# A nanobody against a DUF2867 protein, side chain by side chain

We begin with a nanobody that sits against the N-terminal stretch and neighboring strands of a DUF2867 domain-containing protein from Gallaecimonas xiamenensis. Every structure and outcome here is computed, with no experimental confirmation.

Our target: MIVSHSLPEQALLRPYAQSGAYTDCYLMTLPGPVHLAHFVEAFYSSSVFKFERTLLGLALGKKASDQDAAALGRSQVSQFSAWQVEERTDTQLLLRFGDTRSWFMVETAADTSRLYFGSAVLPRKVDVEGKGVFSAGFHLLSGFHHRYSQALLRSALKRLPKVQNA

Our starting binder: QVQLVQSGGGLVQAGGSLRLSCAASVRLSSIDLMGWYRQAPGKQRELVADIFSDGTIFYADSGKGRFTISRDNAKNTVYLQMNRLKPEDTAVYYCHAEYYDGRPQEAWGQGTQVTVSS

Structure prediction before any mutation:
Amino acid sequence: MIVSHSLPEQALLRPYAQSGAYTDCYLMTLPGPVHLAHFVEAFYSSSVFKFERTLLGLALGKKASDQDAAALGRSQVSQFSAWQVEERTDTQLLLRFGDTRSWFMVETAADTSRLYFGSAVLPRKVDVEGKGVFSAGFHLLSGFHHRYSQALLRSALKRLPKVQNA
Amino acid sequence: QVQLVQSGGGLVQAGGSLRLSCAASVRLSSIDLMGWYRQAPGKQRELVADIFSDGTIFYADSGKGRFTISRDNAKNTVYLQMNRLKPEDTAVYYCHAEYYDGRPQEAWGQGTQVTVSS
């Protein structure tokens, strides 16, 4: 089950929410211990994300492999395709791609682990109250983003057992 | 706005048991997940256990095997049964709920003190 969730207090994405960026957060649970490295690798080597990797390779020349996804998960690189590592802890990863951010967090436990994924989109401008000002097209596309985020997460869940057993 | 009202808690000897209750102001089917956090003096608030609307349960390692989360949908109430209590379980326990009303929302109970004496 994937649930829309409030950003946890410790989330690296939280400063972006406080500065007026669009943010979202999804929570899911999995049996057994799941660590950040495997979650990140599964996400970026999943079938849904491999489709996006192919498009980025064709459009921007920004190629990435499953080995690159594994290296990102293991903290061996500071860049993956068009994404740069902005910040990392033992339990969290924050990536930057232009005006977007991708964020991962895990709460690992023996029987069940909690996995978080979230995004931020920086606004083009901020109003006098500090709120982000977004175009009408942004609001239309946010429904697509929600569906795509869930598809990515379901694809990562299917990939995760293979990553953990490799 | 979802409101959470807690009951239970108090002073108990080490090895004893307590049950915490948390009643929601809405049907539990309207809440995506509900559970318990605790905060000991000088420490950060930490997750203890929660239950998702589909019945999926998470237990943090600190209370695993000793704590049981359950719900009664007819009473809109979630329970935390705490057995074999230790002095290190001494904390303020907070009920927590996540729900969706166009965006993610959270609600917190008022907190209840649990004190485990040696």

We number sequentially along each chain, without an antibody scheme. The binder's CDR3 lies along target Ser4 through Ser6, while CDR2 covers the strands, its Asp50 pairing with target Arg114. From the framework, Leu47 also meets that arginine, and Asp61 and Lys64 hold the target loop from Ala109 to Asp111.

## CDR3 and the N-terminal stretch

Our first variant changes binder Glu98 to Asn and Tyr100 to Glu. The original glutamate hydrogen-bonds to target Ser6, and the tyrosine grazes target Ser4. Our model estimates that the pair boosts binding. Asn98 bonds to the target backbone at Ser4 and Ser6, and Glu100 also bonds to Ser4, so polar groups seem to suit this stretch. We keep both in our reference, the best design so far, on which new variants are built.

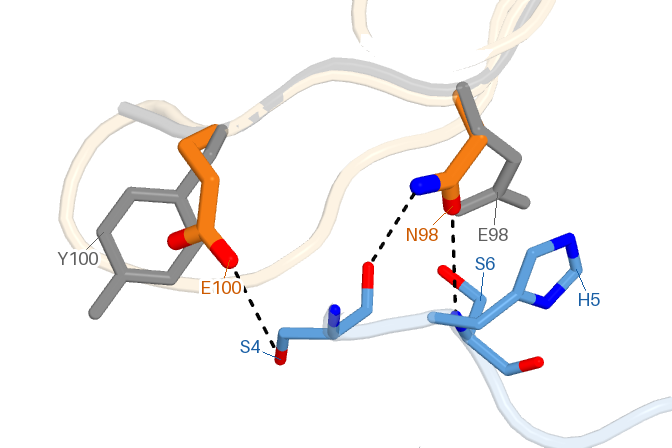
Glu98 to Asn and Tyr100 to Glu, old side chains gray and new orange, with target Ser4, His5 and Ser6 in blue. These views use one predicted model apiece and draw its polar contacts as dashes; the text counts only contacts that most of the models share.

Next come Asn98 to Ser and Pro104 to Tyr. The asparagine makes those backbone bonds, and the proline rests on target Ser4 and His5. This likely makes a looser binder than the reference. Tyr104 bonds to target Ser6, but Ser98 makes little contact, perhaps being too short, and the framework's hold loosens.

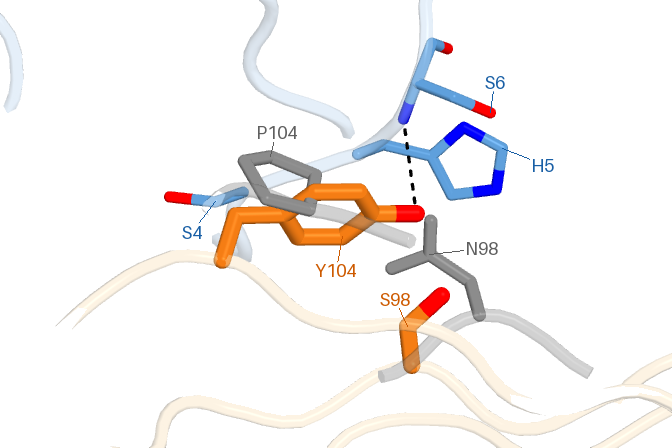
Asn98 to Ser and Pro104 to Tyr, with target Ser4, His5 and Ser6.

## CDR2 and the strands

Now we change Phe58 to Tyr, where the ring lies against target Thr29, Ala109 and Thr112 through Arg114. Note the prediction: affinity weakens. Tyrosine keeps only target Thr112 and Arg114, suggesting that its hydroxyl fits poorly.

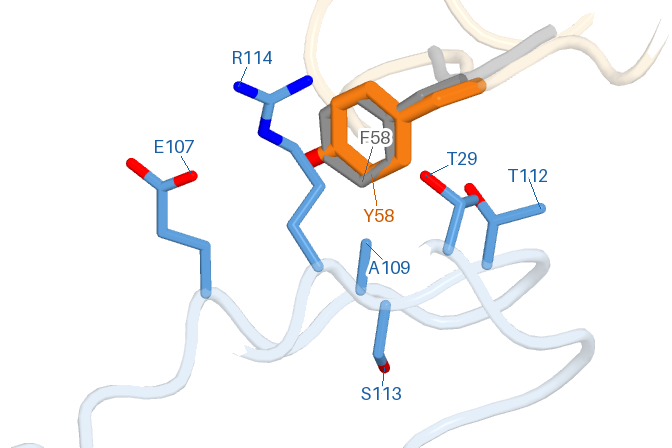
Phe58 to Tyr, with target Thr29, Ala109, Thr112 and Arg114.

Take Phe52 to Trp with Thr56 to Phe. Both original residues touch target Thr29, and Phe52 also covers target Met1, Val3 and Leu27. For this binder, the pair is predicted to hinder binding. The larger rings keep those contacts, but Phe58 loses some of its own, possibly through crowding.

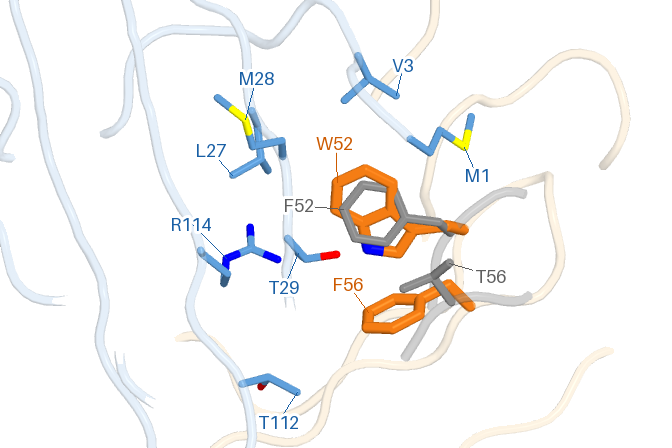
Phe52 to Trp and Thr56 to Phe, with target Met1, Leu27 and Thr29.

## Across the three loops

Now consider Ser53 to Gly and Glu106 to Arg. The serine brushes target Met1, and the glutamate rests on target Ser6. Against the reference, predicted binding is far weaker. The model cannot place the binder reliably, so contacts offer no explanation.

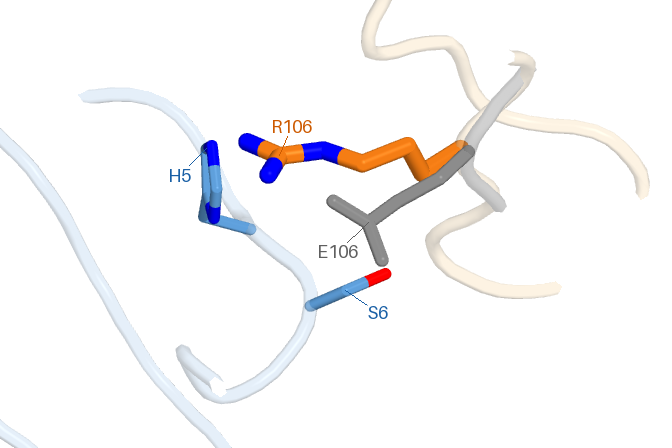
Glu106 to Arg, overlaid on the reference pose, with target His5 and Ser6.

We revisit Asn98 to Ser, alongside Glu100 to Leu. Both original residues hydrogen-bond to target Ser4. Our model estimates that binding diminishes greatly, and it finds no convincing arrangement. Losing both polar anchors is a plausible cause.

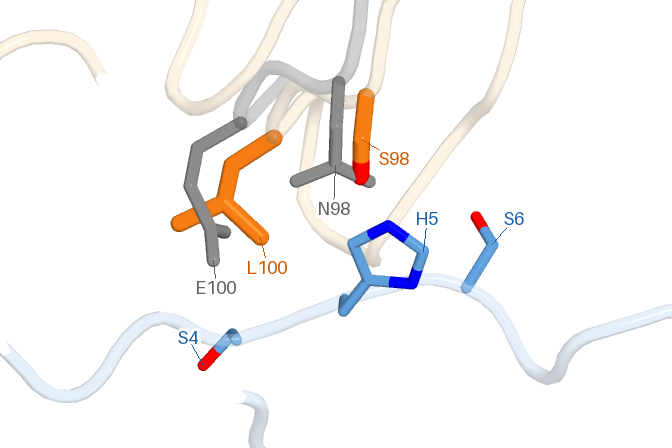
Asn98 to Ser and Glu100 to Leu, with target Ser4, His5 and Ser6.

Thr56 to Val and Phe58 to Leu replace two residues that share target Thr29. The result is likely a much looser binder. Its placement is uncertain; perhaps leucine cannot replace the broad aromatic face, though we cannot separate the mutations.

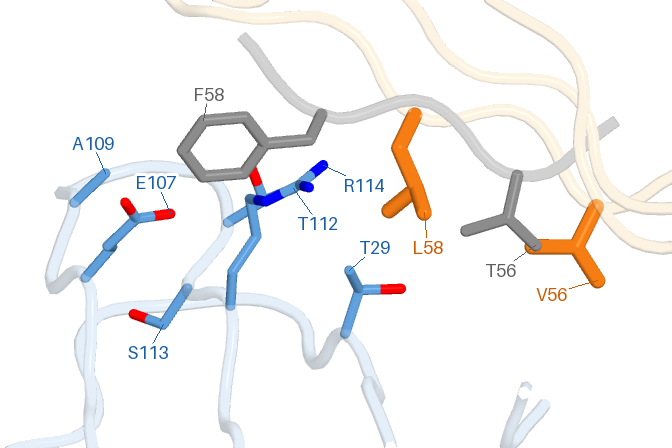
Thr56 to Val and Phe58 to Leu, with target Thr29, Thr112 and Arg114.

In CDR1, Asp32 to Tyr changes a residue lying against target Val3. Note that predicted affinity falls sharply. No dependable complex emerges, and the ring may simply be too bulky.

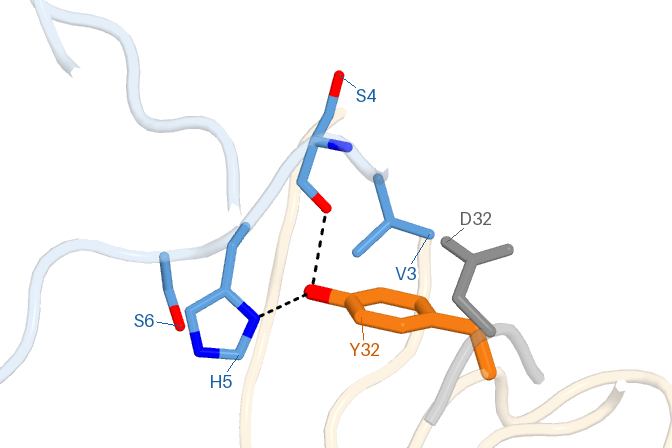
Asp32 to Tyr, with target Val3 through Ser6.

Next are Leu33 to Thr and Ser53 to Asp. The leucine skims target His5, Leu27 and Arg114, and the serine skims target Met1. For this binder, the pair is expected to hinder binding. Framework Arg45 gains a salt bridge to target Glu9, but Asp32 and Glu100 lose their contacts, hinting at an unfavorable shift along the N-terminal stretch.

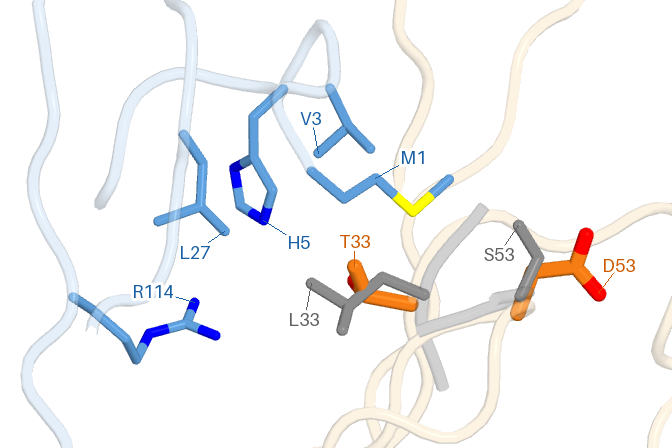
Leu33 to Thr and Ser53 to Asp, with target Met1, His5 and Arg114.

Gln105 to Pro alters a residue just within reach of target Ser6. Against the reference, modelled binding is weaker. Neighboring Pro104 leaves target Ser4 and His5, and Glu100 loses its hydrogen bond, although Glu106 gains one. Consecutive prolines may constrain the loop awkwardly.

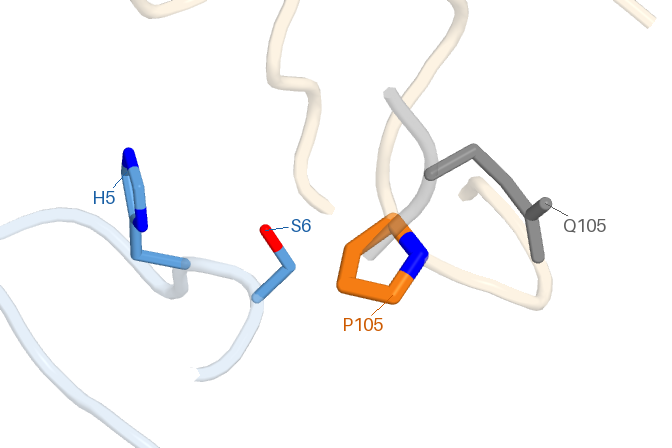
Gln105 to Pro, with target His5 and Ser6.

## The edges of CDR1 and CDR2

We turn to Tyr59 to Leu, where the tyrosine lightly touches target Ala109 and Thr112. Our model estimates that this boosts binding. The backbone of Leu59 hydrogen-bonds to target Thr112, so the smaller side chain may let the chain settle closer. Leu59 joins the reference.

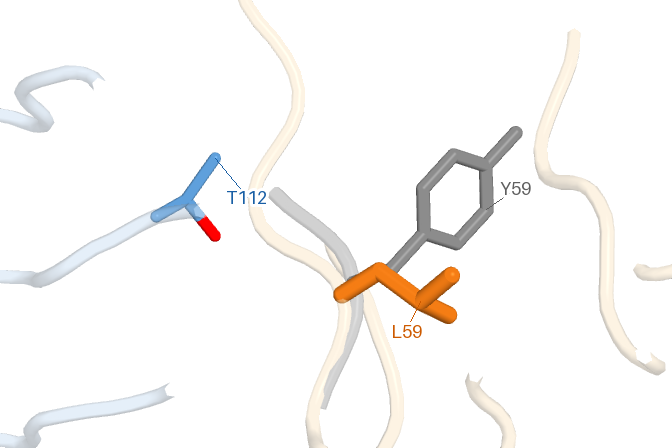
Tyr59 to Leu, with target Thr112.

Back beside target Val3, we change Asp32 to Asn. The binder is likely neither tighter nor looser, and the reference stands. The contact survives, suggesting that size matters more than charge here.

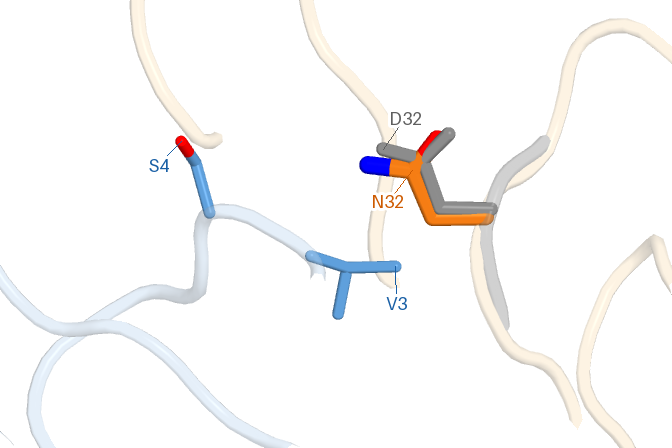
Asp32 to Asn, with target Val3 and Ser4.

Now we combine Leu33 to Glu with Phe52 to Leu. Leu33 hardly engages the target, whereas Phe52 spans target Met1, Val3 and Leu27 through Thr29. Note that predicted affinity improves. Leu52 gives up most of that packing, but Glu33 hydrogen-bonds to target His5 and forms a salt bridge with target Arg114. These polar contacts may outweigh the loss, though neither mutation is tested alone. Both enter the reference.

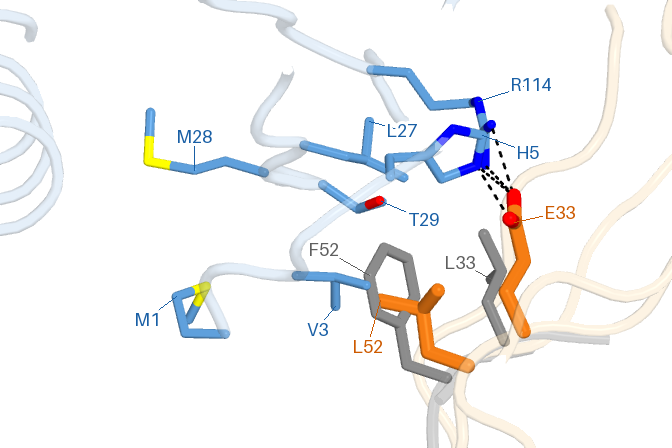
Leu33 to Glu and Phe52 to Leu, with target His5, Leu27, Thr29 and Arg114.

Consider Phe58 to Glu with Leu59 to Tyr. The ring still covers target Ala109 and Thr112 through Arg114, while Leu59 now only grazes that patch. For this binder, the pair is predicted to hinder binding severely, leaving no trustworthy placement. It undoes an earlier gain, and a charge probably suits the ring's site poorly.

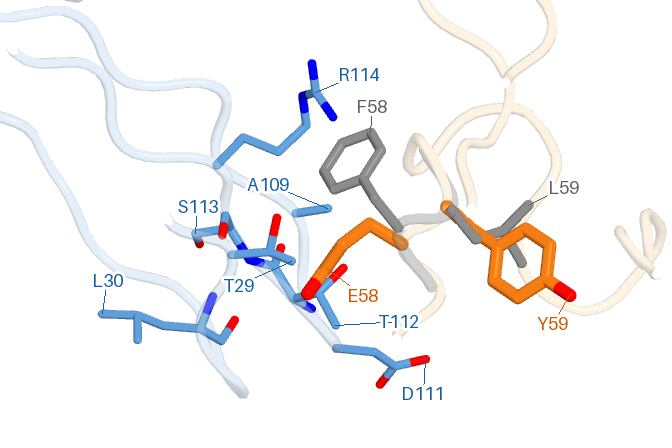
Phe58 to Glu and Leu59 to Tyr, overlaid on the reference pose, with target Ala109, Thr112 and Arg114.

We pair Asp32 to Asn with Arg103 to Pro. The aspartate touches target Val3, and the arginine has no lasting partner. Against the reference, predicted binding is about equivalent, so neither is kept. Asn32 gains a bond to the backbone of target Ser4 as Asn98 loses one, perhaps an even trade, and Pro103 stays unengaged.

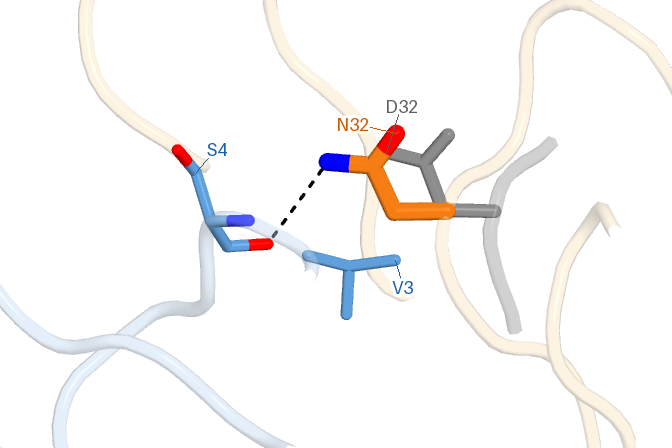
Asp32 to Asn, beside target Val3 and Ser4.

## The whole interface

Our best design carries Leu33 to Glu, Phe52 to Leu, Tyr59 to Leu, Glu98 to Asn and Tyr100 to Glu. It is predicted to bind far better than the start, with moderate confidence in the interface.

Its sequence: QVQLVQSGGGLVQAGGSLRLSCAASVRLSSIDEMGWYRQAPGKQRELVADILSDGTIFLADSGKGRFTISRDNAKNTVYLQMNRLKPEDTAVYYCHANYEDGRPQEAWGQGTQVTVSS

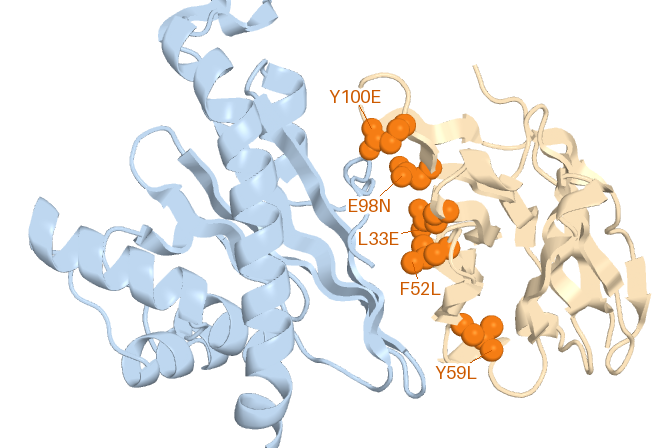
The final complex, target pale blue and binder pale orange, with mutated side chains as orange spheres.

So what does this target want? On its strands, the predictions favor phenylalanine at binder position 58, with acidic Glu33 and Asp50 around target Arg114. They prefer leucine to tyrosine at 59 and accept leucine at 52 alongside Glu33. Along the target's N-terminal stretch, they favor hydrogen-bonding Asn98 paired with Glu100, packing from Pro104, and a compact Asp or Asn at 32. Framework Arg45 and Lys64 add modelled salt bridges to target Glu9 and Asp111, though neither is varied.

The predictions discourage replacing binder Phe58, a bulky ring at 32, and proline at 105. From paired mutations only, they also disfavor serine at 98, enlarging 52 and 56 together, and replacing Ser53.